A serine at the start of a helix marks this site on an anti-sigma factor antagonist from Bacillales. The binder is a 94-residue minibinder, and a script chooses its mutations. Every structure here, and every gain, loss or tie, is a computational estimate rather than a measurement.

Target: MNLSVSVKEGENSNIAYVSGEVDVYTASKLKEALNPLAEQENKDLFVDLSDVEYIDSTGLGIFIGTLKITEKSGSRLKLKGLNDRVKRLFEITGLNEVIEIDGSKREEA

Starting binder: GLFIMFINVRRGFVIFRIDDDGNVDVYYDNMDELVVTVSYNPDTGTFTLTIRPAGSDEPFTYTFSEDDIDDVEDEIEDDFPDFDGFEVYIYVRR

Folding the sequences together gives this model.
């Protein structure tokens, strides 16, 4: 039930590195970390989920909410590093067609 | 454009994807507690969303345009205070 978020600031983007599990017990921590980044004007937000083993429906809601914020701020939201379980969740819901997802894992090939 | 309506009730959810022509694609998981339907009329720019708690004869019906989304999200959440973890997100991509 642990989640951590660390941020790497860039010139035109921020990267949020998320690790742990996203569920009803951790969702507020994720939301509190992502919302300020998503609100930054014209500064894209990348969310690296390489160390996230599990995301439930509450987590899906967080990403939809983050998307709404980035649209208002003129920024893009891009998720990356999804493992196969998480990627399938985005595919069966069709969210992979709405939220930009990088298919590559963070680790070197 | 594309419209997304996501309704979450702690252990179950439904997500609708609606295009500019009014075509609806739906996915749900464990939504035994609520019956949810949506339609979009592209000629009037109007959504009709119906939410009926399982076992109830009376649905809640919401008719709104995209300009009203934030207000209707709040109205829906206020109408279902007994559902733990109830969340509504309506997103529009132009």
């Amino acid at each position: 039930m642990n989640l951590s978020v660390s941020v790497k600031e860039g010139e035109n983007s921020n990267i949020a590195y998320v690790s742990g599990e996203v569920d009803v017990y951790t969702a507020s921590k994720l939301k509190e970390a992502l919302n300020p980044l998503a609100e930054q004007e014209n500064k894209d937000l990348f969310v690296d989920l390489s160390d996230v083993e599990y995301i439930d429906s509450t987590g899906l809601g967080i990403f939809i909410g983050t998307l709404k914020i980035t649209e208002k701020s003129g920024s893009r939201l891009k998720l990356k590093g999804l493992n196969d379980r998480v990627k399938r969740l985005f595919e069966i819901t069709g969210l992979n067609e709405v939220i930009e997802i990088d298919g590559s894992k963070r680790e070197e090939a | 454009g594309l419209f997304i309506m996501f309704i979450n009730v702690r252990r179950g959810f439904v997500i609708f994807r609606i295009d500019d022509d009014g075509n609806v694609d739906v996915y749900y998981d464990n939504m035994d507690e609520l019956v949810v339907t949506v339609s979009y009329n592209p000629d009037t720019g109007t959504f009709t969303l119906t939410i009926r708690p399982a076992g109830s004869d009376e649905p809640f019906t919401y008719t709104f345009s995209e300009d009203d989304i934030d207000d209707v999200e709040d109205e829906i959440e206020d109408d279902f205070p007994d559902f733990d973890g109830f969340e509504v997100y309506i997103y529009v991509r132009r």

That serine is the target's S57. Its helix continues through G61, I64 and G65 to K68, E71 and K72, beside a stretch from I92 to V98. The binder covers this surface with a sheet, while its helix reaches the lysines. Each variant is compared with the parent, the best design so far.

What does I15A+Y89W do?

Prediction: binding is essentially unchanged. On the binder's second strand, alanine loses I15's contact with target L95 and only grazes T93. On the last strand, tryptophan keeps Y89's contacts with target G61 and I64, trades G65 for K68, and hydrogen-bonds to the G61 backbone. The pose shifts and binder F6 reaches L95, perhaps compensating. The parent stays.

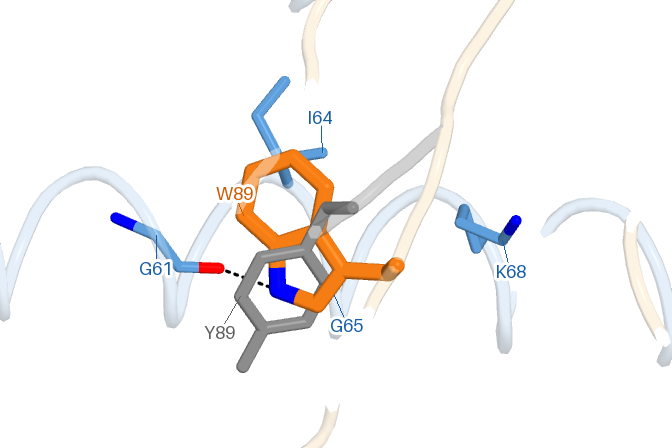
Y89W near target G61, I64, G65 and K68, with the old side chain gray, the new one orange and target residues blue. Each close-up shows one of several predicted models, with close polar atoms joined by dashes; some don't hold up in repeat predictions, and the text doesn't count them.

How about Y27V+Y91K?

Prediction: the variant underperforms in silico. Valine on the third strand keeps target T93 but loses I92. Binder Y91 lies against target L67, K68, E71 and V98 and hydrogen-bonds to E71; lysine offers only a salt bridge to E71. The pose moves, and the new charge pair may be poor payment for the lost packing.

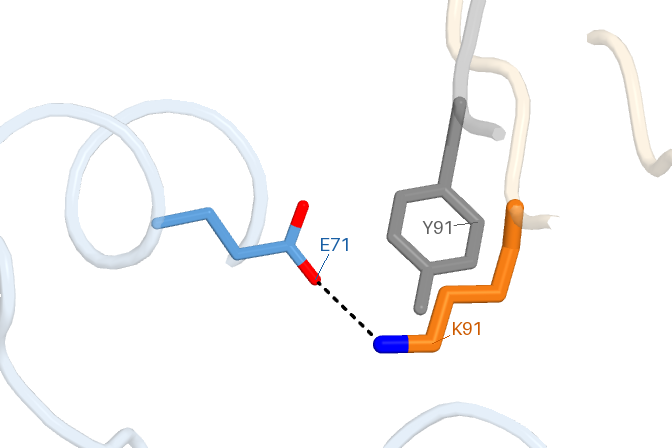
Y91K beside target E71, with the old binder laid onto the new pose.

What happens with I69E+E73Q in the binder's helix?

Prediction: binding is reduced. Position 69 just brushes target K68 with either side chain, but neutral glutamine gives up E73's salt bridge to that lysine. The lost bridge is a plausible cause, although the two mutations cannot be separated.

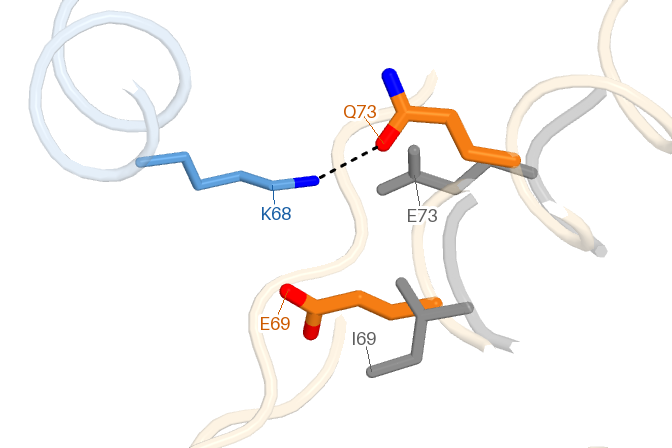
I69E+E73Q around target K68.

Does F6L+D29E make a difference?

Prediction: it comes out about level, and the parent stays. On the first strand, F6 spans target S57, L60, G61 and I64, while the smaller leucine reaches only L60 and I64. Binder position 29 has no stable target contact either way.

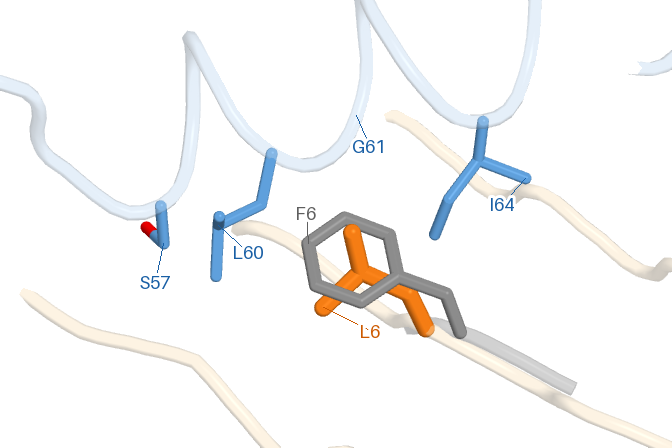
F6L with target S57, L60, G61 and I64.

And F6L+Y89W together?

Prediction: the variant falls far behind, with no reliable binding pose. Each mutation has appeared in a variant that tied. Since binder F6 and Y89 share target G61 and I64, changing both may leave neither able to compensate for the other.

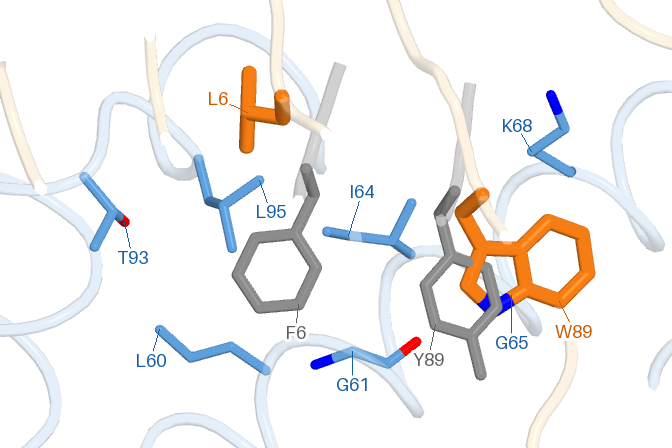
F6L+Y89W around target L60, G61, I64, G65 and L95.

What about F6K+Y89F?

Prediction: it scores far below the parent, and its placement is uncertain. Phenylalanine removes only the hydroxyl of binder Y89, whereas lysine brings a charge to the spot facing target L60 and I64. The lysine is the likelier problem, though it is not tested alone.

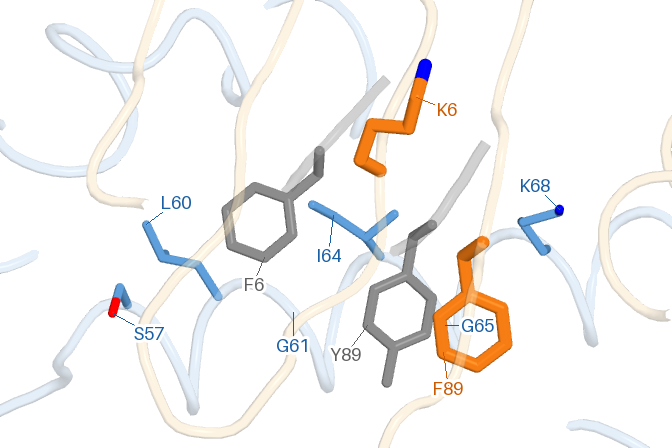
F6K+Y89F around target S57, L60, G61, I64 and G65.

How does I4F+R93V fare?

Prediction: binding is sharply reduced, with no dependable pose. In the parent, binder I4 and R93 both touch target V98, and the arginine hydrogen-bonds to its backbone. A ring may crowd this edge, and valine's side chain cannot form that bond.

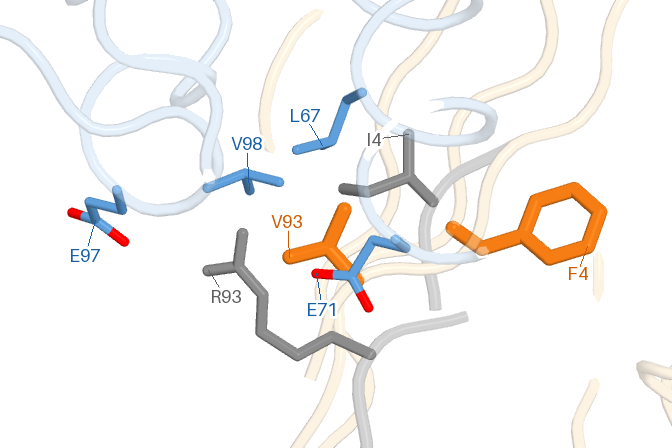
I4F+R93V near target L67, E71, E97 and V98, with the variant laid onto the earlier design's pose.

What comes of M5I+I69V?

Prediction: the variant outperforms the parent in silico and replaces it. Binder position 5, on the first strand, has no lasting target contact before or after, and valine drops I69's faint touch on target K68. Nearby, binder D70 adds a salt bridge to K68 alongside its bridge to K72, which may explain the gain.

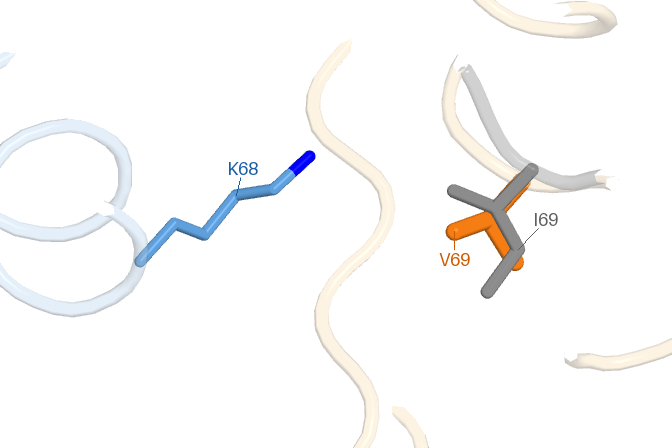
I69V near target K68.

What is the effect of Y27L+D70E?

Prediction: binding is about the same, so neither mutation is kept. Leucine only skims target I92, T93 and G94, but binder Y28 takes up the packing against I92 and T93. The longer acid at 70 keeps target K72 and loses K68. The neighboring tyrosine may be covering for the missing ring.

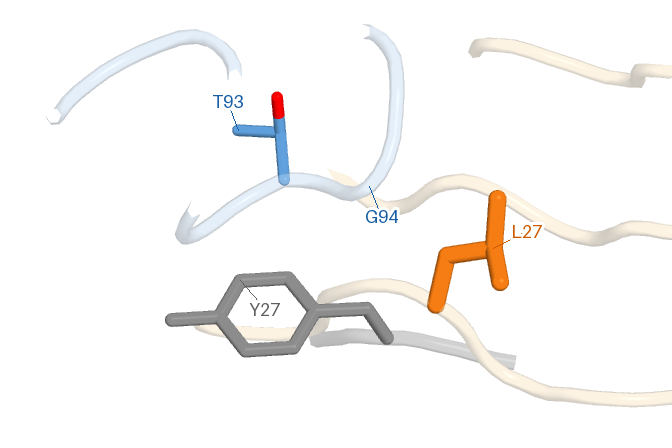
Y27L near target T93 and G94, with the old binder laid onto the new pose.

Where does D29E+E87R land?

Prediction: it comes out ahead and becomes the parent. Neither new side chain, on the third and last strands, holds a target contact, and E87's slight touch on target T58 disappears. Binder L2 and F13 also loosen from target V98 and L60, respectively. The contacts do not explain this gain.

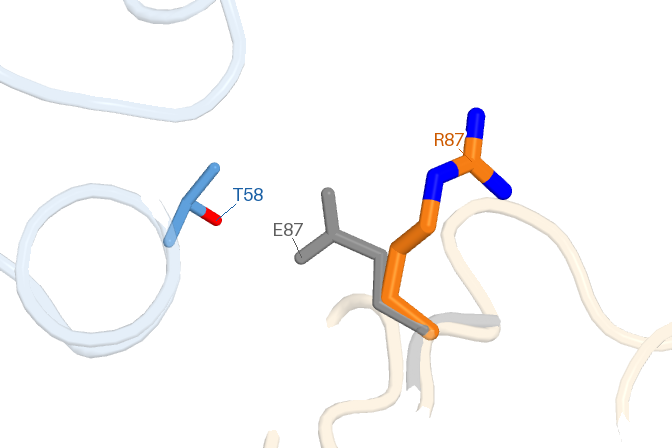
E87R near target T58.

How does L2D+Y89L compare?

Prediction: the variant scores below the parent. Aspartate loses binder L2's marginal contact with target V98. Leucine at 89 keeps target G61 and I64 but misses G65. Glycines leave a flat patch on a helix, which a ring may cover better than a branched side chain.

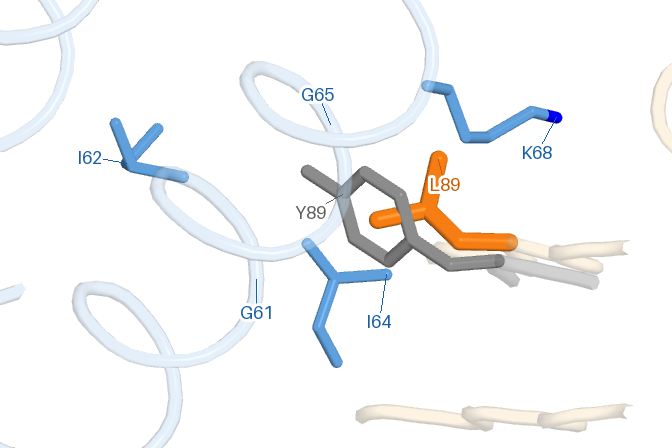
Y89L facing target G61, I62, I64, G65 and K68.

What does E73Q+Y89W bring?

Prediction: binding is greatly reduced. Glutamine retains only a glancing contact with target K68 in place of the salt bridge, and tryptophan covers G61 and G65 but loses I64. Binder R93 gains a bridge to target E71, evidently not enough to offset two changes along the same target helix.

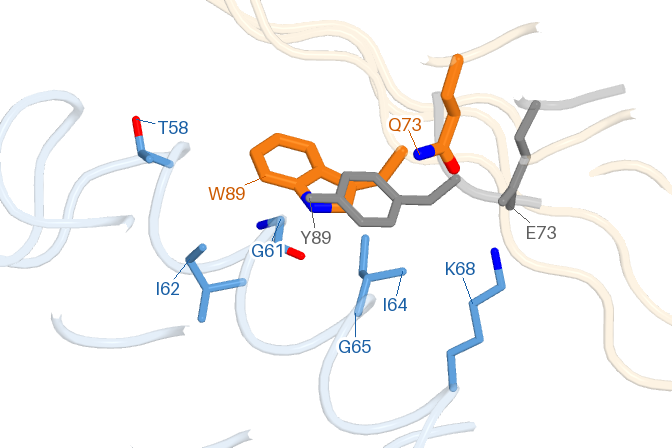
E73Q+Y89W along target G61, I64, G65 and K68.

What about I15A+E77N?

Prediction: it underperforms in silico. Alanine keeps target T93 but again loses L95, and binder Y27 slips off T93. Position 77, in the binder's helix, stays clear of the target. Unlike the earlier I15A variant, this one shows no new contact from F6 to L95, which may account for the difference.

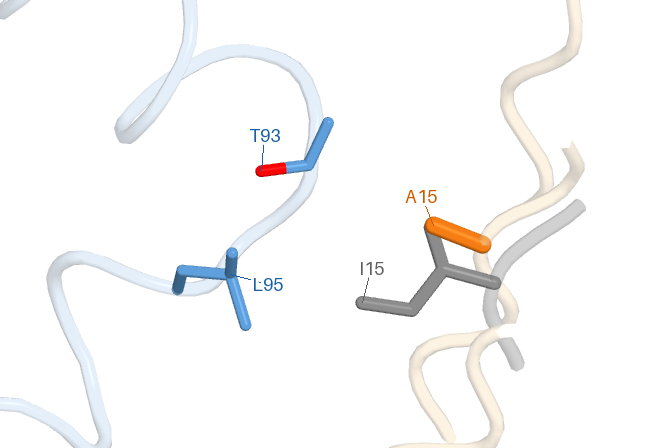
I15A beside target T93 and L95.

How does I15V+E73D do?

Prediction: the variant comes out far behind. Valine holds target T93 and loses L95, though binder I4 now reaches that leucine. The shorter acid at 73 still bridges to target K68. These modest contact changes do not explain so large a drop.

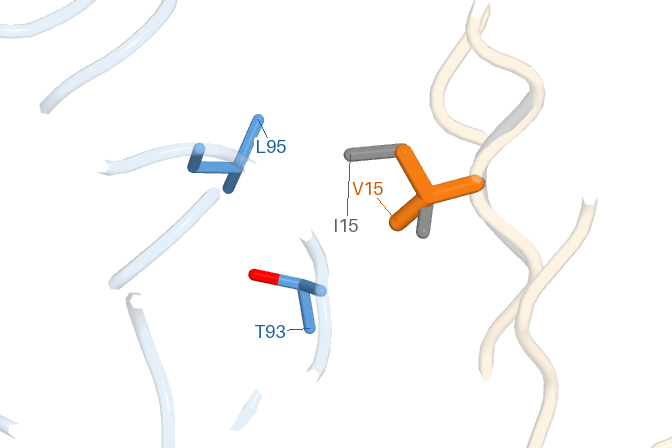
I15V beside target T93 and L95.

And F6L+E73Q?

Prediction: binding is reduced. Leucine again reaches only target L60 and I64, and glutamine replaces the K68 salt bridge with a hydrogen bond. Binder Y89 also loses target I64 and G65. Thinner cover on the helix and the missing charge could both contribute.

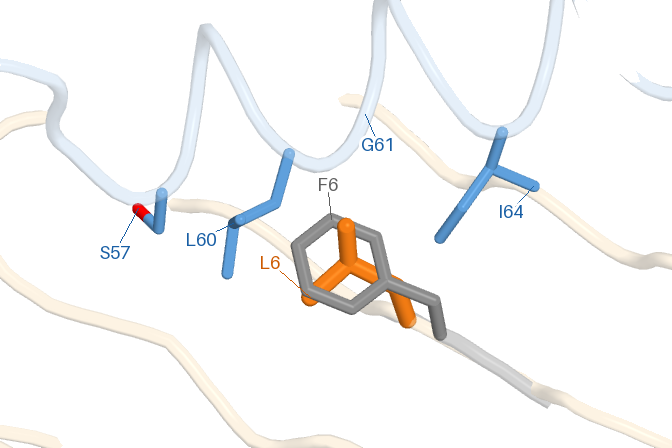
F6L against target S57, L60, G61 and I64.

What follows from F13K+Y91M?

Prediction: it scores far below the parent, without a trustworthy pose. Lysine replaces the second-strand ring lying against target S57 and T93. Methionine lacks the ring and hydroxyl with which binder Y91 engages target L67, K68, E71 and V98. Removing aromatics at both ends of the interface may be too much.

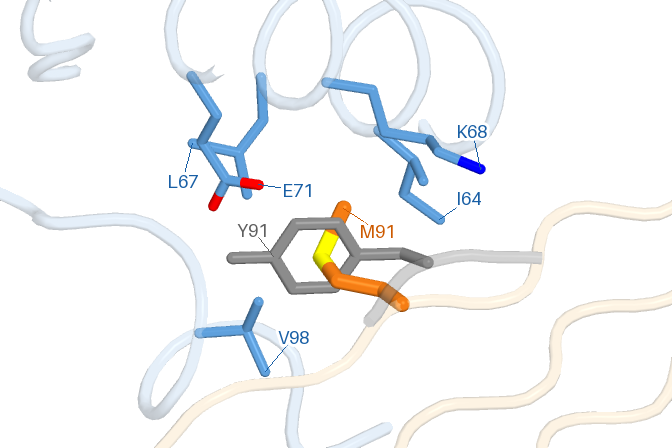
Y91M among target I64, L67, K68, E71 and V98.

What does F13L+I15Q change?

Prediction: binding drops steeply. Leucine at 13 keeps target S57 but loses T93. Glutamine at 15 touches T93 and hydrogen-bonds to its backbone, yet loses L95. A polar bond seems a poor substitute for nonpolar packing here.

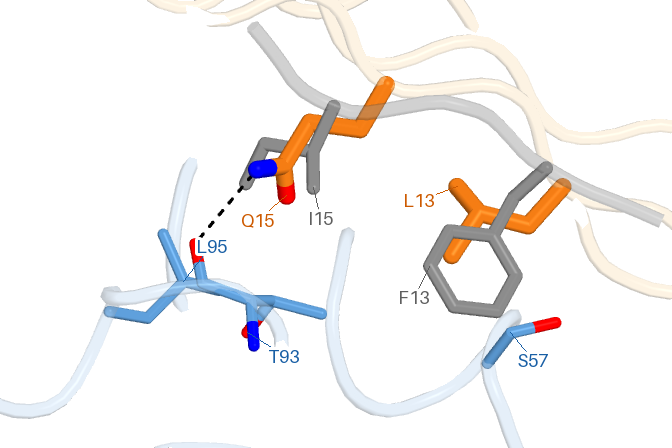
F13L+I15Q near target S57, T93 and L95.

The best design carries M5I+D29E+I69V+E87R. It far outperforms the starting binder in silico and has a confidently modelled interface, although none of its four new side chains steadily touches the target.

Final binder: GLFIIFINVRRGFVIFRIDDDGNVDVYYENMDELVVTVSYNPDTGTFTLTIRPAGSDEPFTYTFSEDDVDDVEDEIEDDFPDFDGFRVYIYVRR

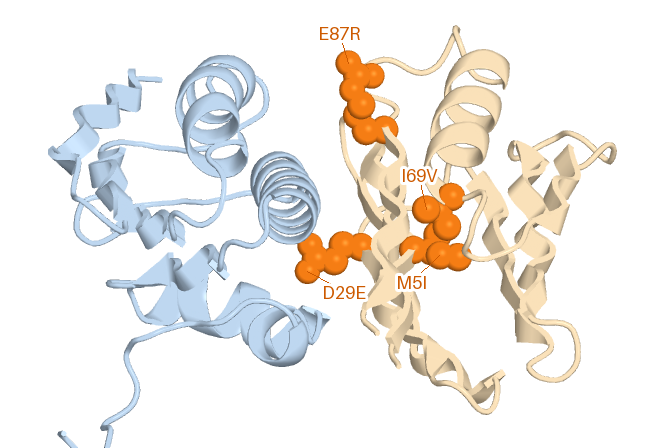
The final complex, target pale blue and binder pale orange, with side chains that differ from the start as orange spheres.

The predictions favor aromatic cover on the target's helix: binder F6 and Y89 over G61 and I64, F13 beside S57, and Y91 reaching L67 and V98 while hydrogen-bonding to E71. They favor isoleucine at 15 against target T93 and L95, and the acids D70 and E73 facing target K68 and K72. Binder I4 and R93 line the edge at target V98 and E97, while Y27 appears more replaceable.

The changes to avoid, judged from paired mutations, are lysine in place of an interface ring, altering F6 and Y89 together, and neutralizing E73. Smaller or polar residues at 15 are risky too. The predicted gains come from keeping these contacts and varying the positions around them.